Nanobody design against an SRPBCC domain-containing protein

The target is an SRPBCC domain-containing protein from a Bacteroidota bacterium.

Target sequence: MASNFTYKRSIAINAPLIKVWRILTDPASIKKIYFDMDWKTDWKKGSPIIFSGDYDHQYFEDKGNILDIEKEKFILFNYYNPDSGKKDIPENYTVMRFELEANKNETIFTVFQYGFANEQAFETVTTKWNFVLLTAKEMAEKLI

Starting nanobody (VHH), numbered sequentially along the chain: EVQLVESGGGLVQAGGSLRLSCVASGIDIDKALMAWYRQPPGNERDWVATIYGSWTIYADSVKGRFTVSRDNAKNTLYLQMNSLEPEDTATYYCWDDDNKIWGQGTLVTVSS

Structure prediction before any mutation:
């Protein structure tokens, strides 16, 4: 269970914090950034998140919690797939953090994912997080 | 059984073009989260590009020169590489993120 290694990746986005935060918390934007998933949550600490969508023509509904959140700064949340065959206990949840920081005229968006056994395992999430980071950047940098 | 088979690699002169193919079996690549990676000789594997739905994103080093596309009828992912440079020399791999599967790779060598 020990979490020894943390995946971390940052990008610079040429947009203000408030716009990047909106992109990360708006349902339509989330659907584009996060693989056509619908996230249902009130964005409050301790609140549940329902992640739903279609995969291989089958509806799924995964769950998680907002572990901690501060507007325009960070979202710490977790994720659990009920169909994974693993028990619904905290040890089987994936824990992630989105973090925003102003830097001059830009926003630095950082993604963390915790709980890796080693750095080799980072390659299992690189494609996913590169998509999330760069899609959020493209959306936030658009005029509309 | 999920398999990815890359092809189209070879020797090409700098400034040239090459198109790589990744034929998938055991999965339907329509709306799959797919990517291209490359491993330069003696180096670690580097992310090149990702396609999901109608979205394509690229590493800065290849943006504007490489294009990812797919043909759902052939269940094939493509990487069109233009304006090739010697630093693009690498073994190129197709990646299926949904199943965490690598292809076998195809070698691209760009001569100066």
């Amino acid at each position: 269970m020990a979490s020894n290694f943390t995946y971390k990746r940052s990008i610079a986005i040429n947009a203000p914090l408030i716009k990047v935060w909106r992109i990360l918390t708006d349902p339509a934007s989330i659907k584009k950034i996060y693989f056509d998933m619908d996230w249902k949550t009130d964005w409050k600490k301790g609140s549940p998140i329902i992640f739903s969508g279609d995969y291989d023509h089958q509806y799924f509904e995964d769950k998680g919690n907002i572990l901690d959140i501060e507007k325009e700064k960070f979202i710490l949340f977790n994720y659990y797939n009920p169909d994974s065959g693993k028990k619904d206990i905290p040890e089987n949840y994936t824990v992630m953090r989105f973090e925003l920081e102003a830097n001059k005229n830009e926003t630095i968006f950082t993604v963390f994912q915790y709980g890796f056994a080693n750095e080799q395992a980072f390659e299992t999430v690189t494609t996913k997080w590169n998509f999330v980071l760069l899609t959020a950047k493209e959306m936030a940098e658009k005029l509309i | 059984e999920v398999q990815l088979v890359e092809s189209g690699g070879g020797l090409v002169q700098a400034g040239g073009s090459l198109r790589l193919s990744c034929v998938a079996s055991g999965i339907d690549i329509d709306k799959a989260l797919m990517a291209w990676y490359r491993q330069p000789p003696g180096n670690e594997r580097d992310w090149v590009a990702t396609i999901y739905g109608s979205w394509t994103i690229y590493a800065d080093s290849v943006k504007g020169r490489f294009t990812v596309s797919r043909d759902n009828a052939k269940n094939t992912l493509y990487l069109q590489m233009n304006s090739l440079e010697p630093e693009d020399t690498a073994t190129y791999y197709c990646w299926d993120d949904d199943n965490k599967i690598w292809g076998q790779g195809t070698l691209v060598t760009v001569s100066s």

All target-binder complexes described here are computer models, and the binding outcomes drawn from them are predictions rather than measurements.

1. L33V changes a CDR1 leucine that rests against target Phe35 and Thr127 in the starting nanobody. Predicted affinity rises, and this variant becomes the template, the design on which further mutations are made. Val33 keeps the contact with Phe35 and meets target Lys128 in place of Thr127. Elsewhere, binder Thr50 gains a hydrogen bond to the Thr127 backbone, while binder Lys63 and Asp97 form salt bridges with target Glu138 and Lys128, respectively. The shorter side chain may let the nanobody settle into a better fit against this helical surface.

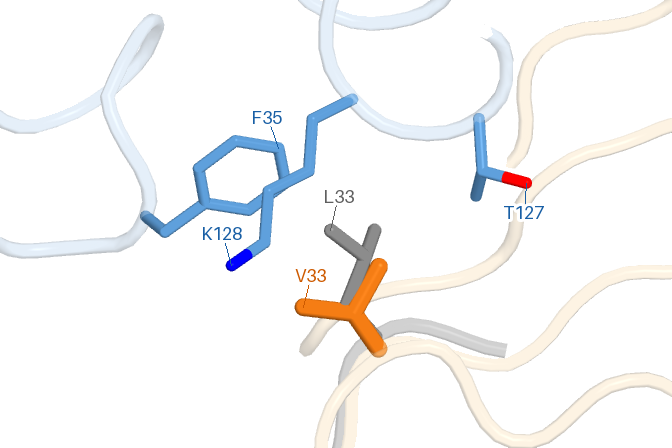
L33V is shown with the old side chain in gray, the new one in orange, and target Phe35, Thr127 and Lys128 in blue. These views use one predicted model apiece and draw its polar contacts as dashes; a bond that most other predictions lack is treated as absent in the text.

2. D97M replaces the CDR3 aspartate that lies against target Thr127 and Lys128 and forms a salt bridge with the lysine. The modelled interaction gets much weaker, so the template keeps Asp97. The variant cannot be placed reliably on the target, which leaves its contacts unknown. Methionine is longer and uncharged, and the loss of a negative partner for Lys128 is a likely cause.

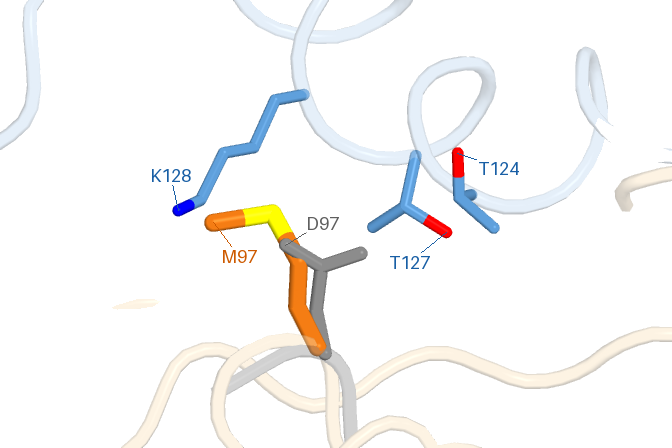
The D97M variant is laid onto the template's pose beside target Thr124, Thr127 and Lys128.

3. D98W alters the next CDR3 residue, an aspartate that touches target Tyr55 and hydrogen-bonds to it. Predicted affinity falls sharply, and the mutation is dropped. Trp98 reaches both Tyr55 and Phe60 of the target but makes no hydrogen bond. Contacts also shift farther away: binder Trp55, Ile57 and Trp95 pick up target Glu138, Asn130 and Thr124, respectively, while binder Val33 leaves target Lys128, binder Trp47 leaves target Leu134, and binder Lys63 loses its salt bridge. The bulky ring appears to disturb the overall fit at a cost that added aromatic contact does not repay.

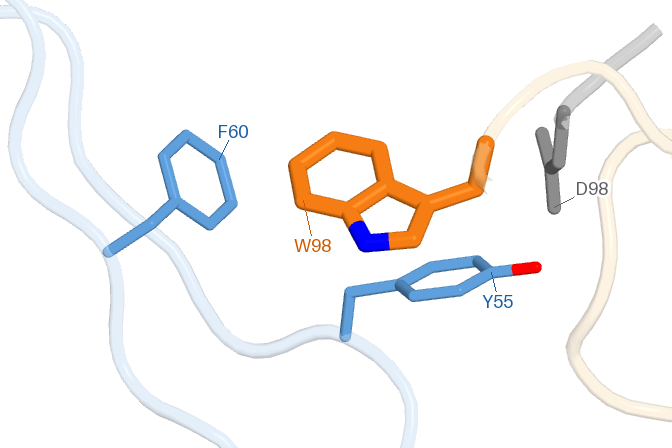
D98W is shown with target Tyr55 and Phe60.

4. A32Y puts a large aromatic side chain in CDR1, where the alanine has no consistent contact with the target. The mutation is expected to reduce affinity, and Ala32 stays. Tyr32 lies against target Tyr55, and binder Asp98 gains a salt bridge with target Lys128. These added contacts do not explain the result.

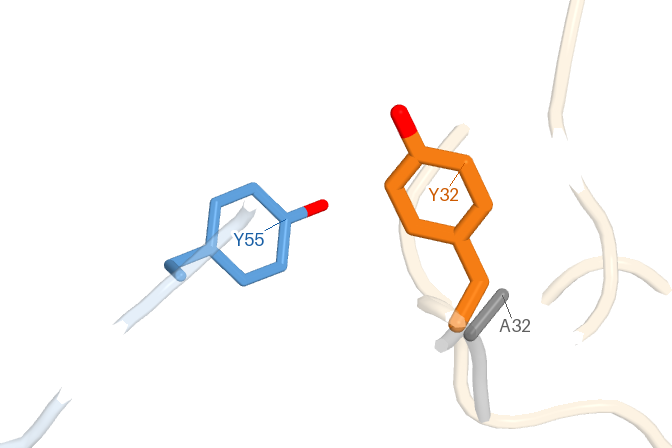
A32Y is shown next to target Tyr55.

5. D28T removes a negative charge from a CDR1 position that makes no lasting contact with the target. Predicted affinity is essentially unchanged, and the template remains the L33V design. Thr28 also stays clear of the target, which probably explains why the exchange matters so little.

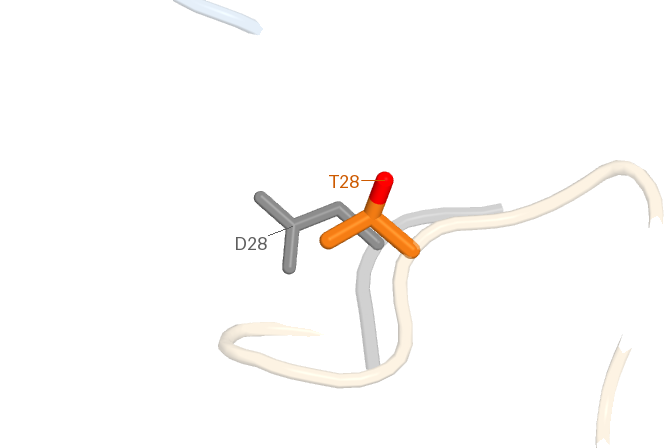
D28T is shown with no target residue near enough to be drawn.

6. K100R exchanges one positive residue for another in CDR3, where the lysine leans on target Thr124 and hydrogen-bonds to its backbone. The result is a far weaker modelled interaction, and Lys100 is retained. No dependable binding arrangement emerges for the variant. Since the charge is preserved, the trouble may lie in the size or hydrogen-bonding geometry of arginine's broad, flat guanidinium group.

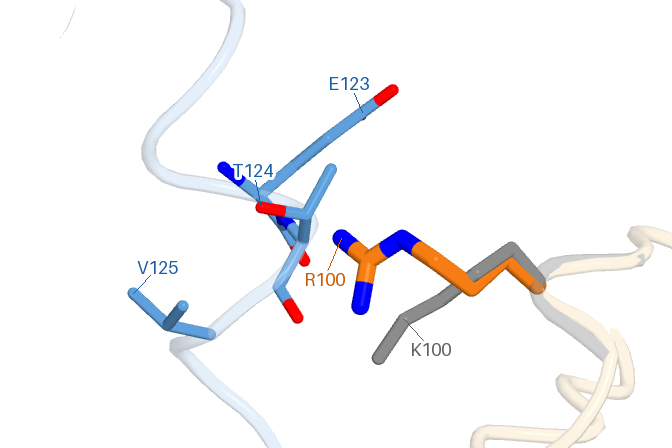
The K100R variant is placed on the template's pose near target Glu123, Thr124 and Val125.

7. Y52G removes the side chain of a CDR2 tyrosine that nestles among target Phe35, Asp36 and Phe131, with hydrogen bonds to Asp36 and the Phe35 backbone. Predicted affinity falls steeply, so the template keeps Tyr52. The variant's position on the target is uncertain. Glycine offers neither a ring to pack against the phenylalanines nor a hydroxyl for hydrogen bonding, and it may also loosen the loop.

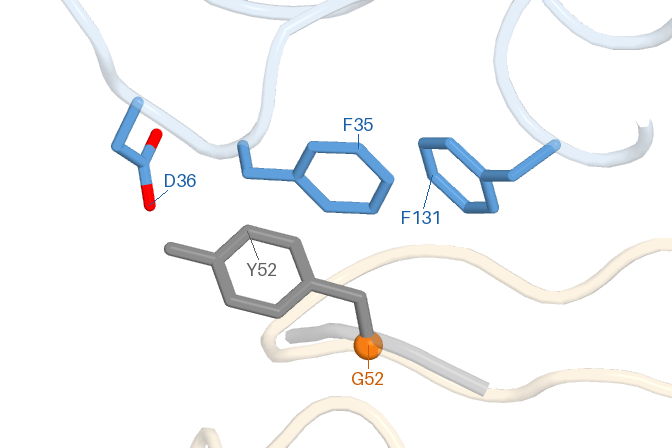
The Y52G variant is overlaid on the template's pose with target Phe35, Asp36 and Phe131.

8. Y52P replaces the same tyrosine, the partner of target Phe35, Asp36 and Phe131, with a rigid residue. This is expected to reduce affinity greatly and is not carried forward. Again the model gives no trustworthy placement. Proline could distort the CDR2 backbone, but with a flexible and a rigid replacement faring alike, the simpler inference is that the tyrosine side chain itself is needed.

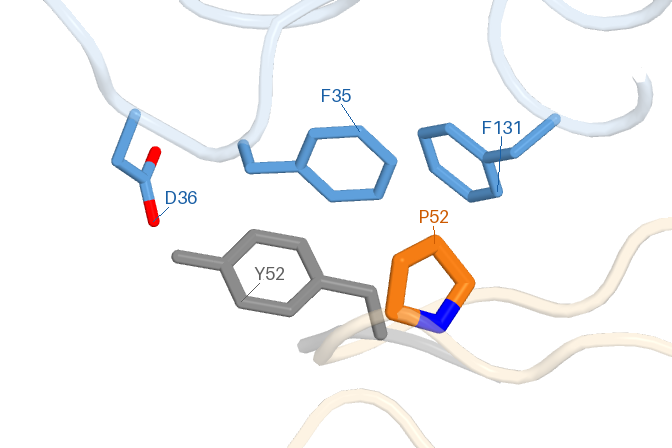
The Y52P variant is laid onto the template's pose with target Phe35, Asp36 and Phe131.

9. D97Q substitutes a neutral amide for the aspartate that contacts target Thr127 and pairs with target Lys128. The modelled interaction becomes much weaker, and Asp97 again stays. The complex is too uncertain for new contacts to be assigned. Glutamine can form hydrogen bonds, so polarity alone seems insufficient here. Both glutamine and methionine lack the negative charge, which points to the salt bridge, although both are also longer than aspartate and size may contribute.

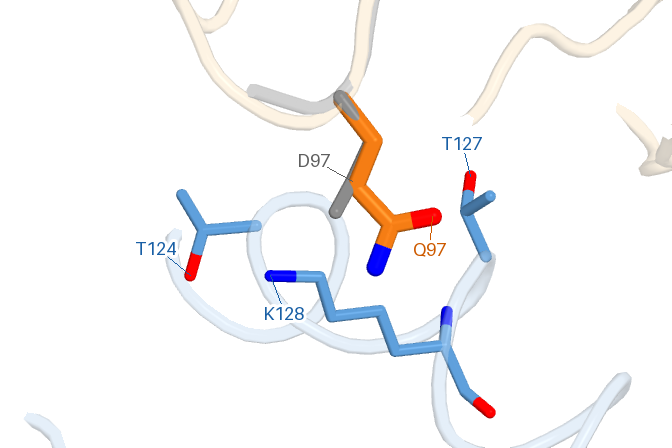
The D97Q variant is superimposed on the template's pose beside target Thr124, Thr127 and Lys128.

10. I57G strips the side chain from a CDR2 isoleucine that sits against target Phe131 and Leu134. A large fall in predicted affinity follows, and the template is left as it is. The variant finds no well-defined position on the target. Glycine probably leaves this hydrophobic patch uncovered, and its flexibility may unsettle the neighbouring binder backbone.

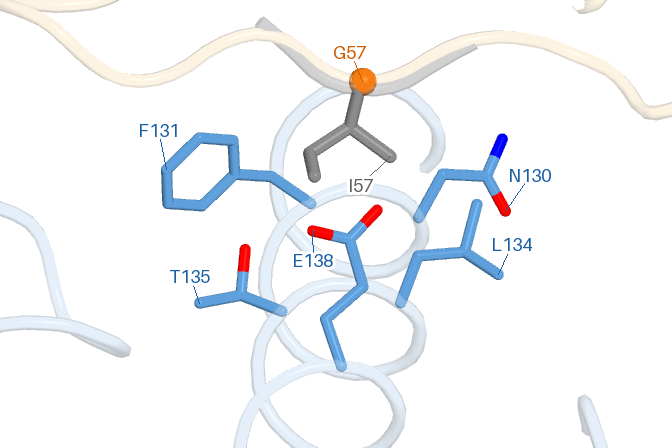
The I57G variant is set on the template's pose near target Asn130, Phe131, Leu134, Thr135 and Glu138.

11. K31H changes a CDR1 lysine that only grazes target His57. The modelled interaction is about as strong as before, and the mutation is not adopted. His31 has no persistent contact with the target, suggesting that this peripheral position contributes little with either side chain.

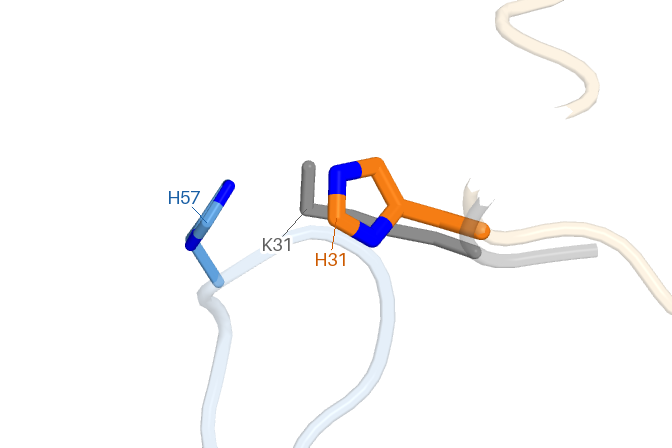
K31H is shown near target His57.

12. I57V shortens by one carbon the binder isoleucine that contacts target Phe131 and Leu134. The modelled interaction gets stronger, and L33V+I57V becomes the template. Val57 keeps both hydrophobic partners, and nearby binder Trp55 gains contact with target Glu138 and Met139. Binder Lys63 loses its salt bridge to Glu138 and binder Lys100 its hydrogen bond to the target Thr124 backbone, so neither bond appears essential. Unlike glycine, valine still covers the patch, and its smaller bulk may let CDR2 sit more comfortably than isoleucine does.

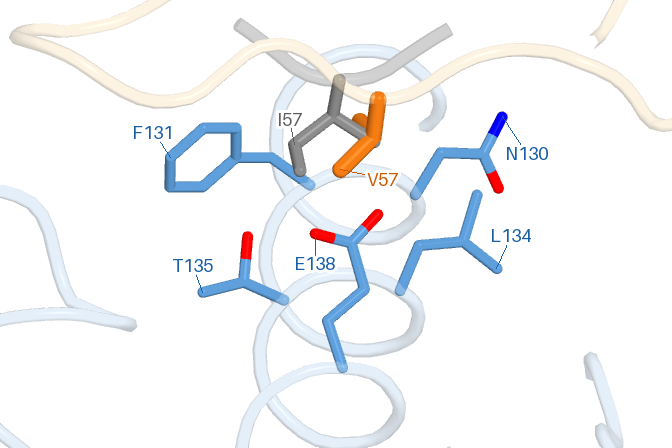
I57V is shown with target Asn130, Phe131, Leu134, Thr135 and Glu138.

13. W55R replaces the CDR2 tryptophan that lies across target Phe131, Thr135, Glu138 and Met139. The mutation is expected to enhance affinity, making L33V+I57V+W55R the template. Arg55 gives up Met139 but stays against Phe131 and Thr135, adding a hydrogen bond to Thr135 and a salt bridge with Glu138. Binder Trp102, in the framework, also comes into contact with target Thr124. Arginine plausibly suits this mixed surface because its aliphatic stem can lie on the phenylalanine while its tip reaches the polar residues.

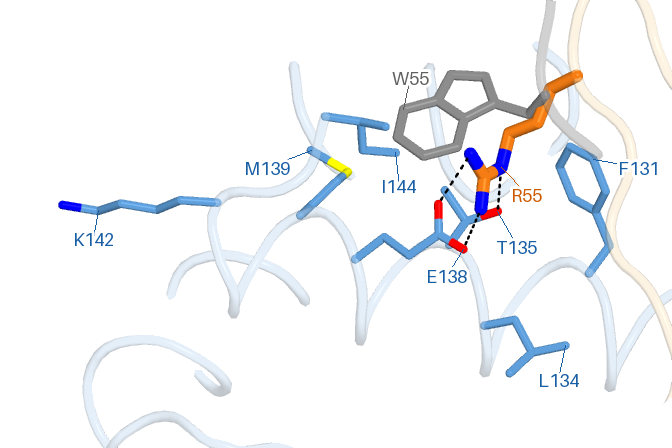
W55R is shown among target residues including Phe131, Thr135, Glu138 and Met139.

14. Y58W enlarges a CDR2 aromatic residue that just brushes target Leu134. Predicted affinity holds roughly steady, and the template keeps Tyr58. Trp58 makes the same marginal contact, so the larger ring apparently finds no further target surface to use.

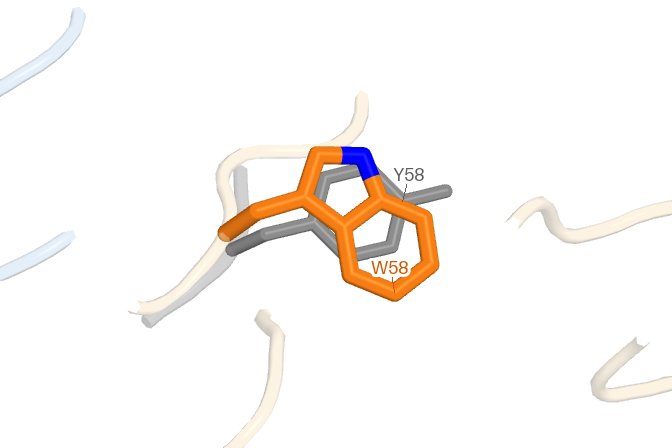
Y58W is shown without target residues, as none is close enough to be drawn.

15. R55L puts a nonpolar residue in place of the binder arginine that touches target Phe131, hydrogen-bonds to Thr135 and pairs with Glu138. There is no clear change in predicted affinity, and Arg55 stays. Leu55 keeps Phe131 and reaches target Ile144, while the polar bonds disappear along with the contact between binder Trp102 and target Thr124. Hydrophobic packing may offset these losses, which suggests that the salt bridge is not the whole reason for arginine's advantage over tryptophan.

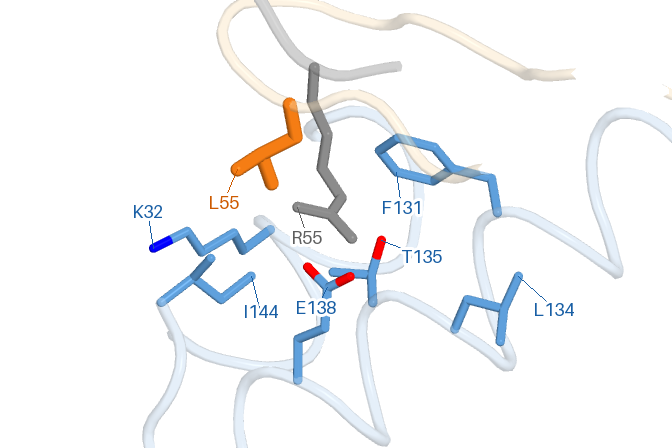
R55L is shown among target residues including Phe131, Thr135, Glu138 and Ile144.

16. R55N swaps the same arginine, with its contacts to target Phe131, Thr135 and Glu138, for a short neutral amide. The modelled interaction stays about level, and the template is unchanged. Asn55 touches Phe131 and hydrogen-bonds to both Thr135 and Glu138, while binder Trp102 again loses target Thr124. Arginine, leucine and asparagine fare similarly despite their different chemistry, so their shared merit may be reaching Phe131 without tryptophan's rigid bulk.

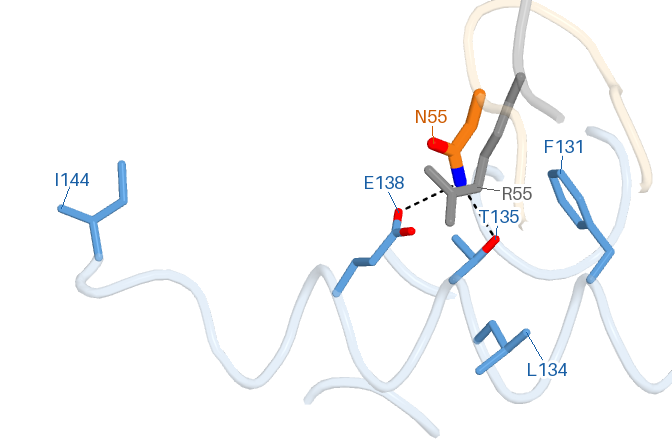
R55N is shown with target Phe131, Leu134, Thr135, Glu138 and Ile144.

The best design overall is L33V+I57V+W55R. Its predicted affinity is far higher than that of the starting nanobody, and its interface is modelled with confidence.

Final sequence: EVQLVESGGGLVQAGGSLRLSCVASGIDIDKAVMAWYRQPPGNERDWVATIYGSRTVYADSVKGRFTVSRDNAKNTLYLQMNSLEPEDTATYYCWDDDNKIWGQGTLVTVSS

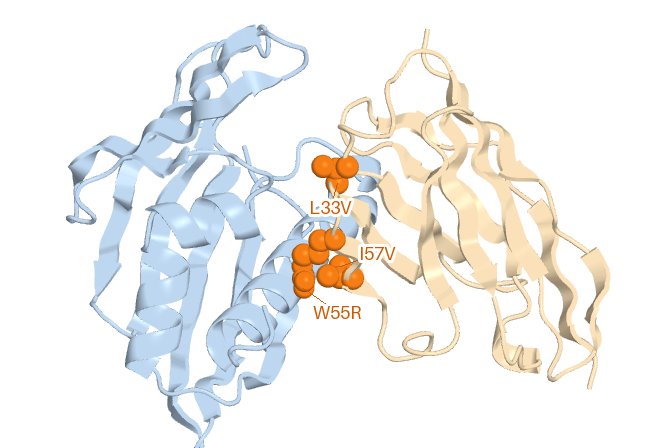
The final complex is shown with the target in pale blue, the binder in pale orange, and the side chains that differ from the start as orange spheres.

Against this target, the predictions favor a binder that covers the helical surface from Gln120 to Glu138 and also reaches Phe35, Asp36 and Tyr55. On the binder, they favor a tyrosine at 52 for packing and hydrogen bonding around target Phe35, Asp36 and Phe131. In CDR3 they favor an aspartate at 97 opposite target Lys128, aspartate over tryptophan at 98 beside target Tyr55, and lysine over arginine at 100, although that lysine is not among the final design's main contacts. Binder Ala35, Tyr37, Thr50 and Trp95 gather around target Thr127, with binder Trp47 and Trp102 on the same helical stretch, but none of these is tested by mutation.

Compact hydrophobic side chains are favored at binder positions 33 and 57, where valine does better than the larger starting residues. Binder position 55 accepts charged, polar or aliphatic residues that keep contact with target Phe131, and the mutations tried at binder positions 28, 31 and 58 make little difference. The predictions argue against replacing Tyr52 with glycine or proline, putting a longer neutral residue at 97, removing the side chain at 57, or adding large aromatic rings at 32 or 98, even where those rings make new contacts.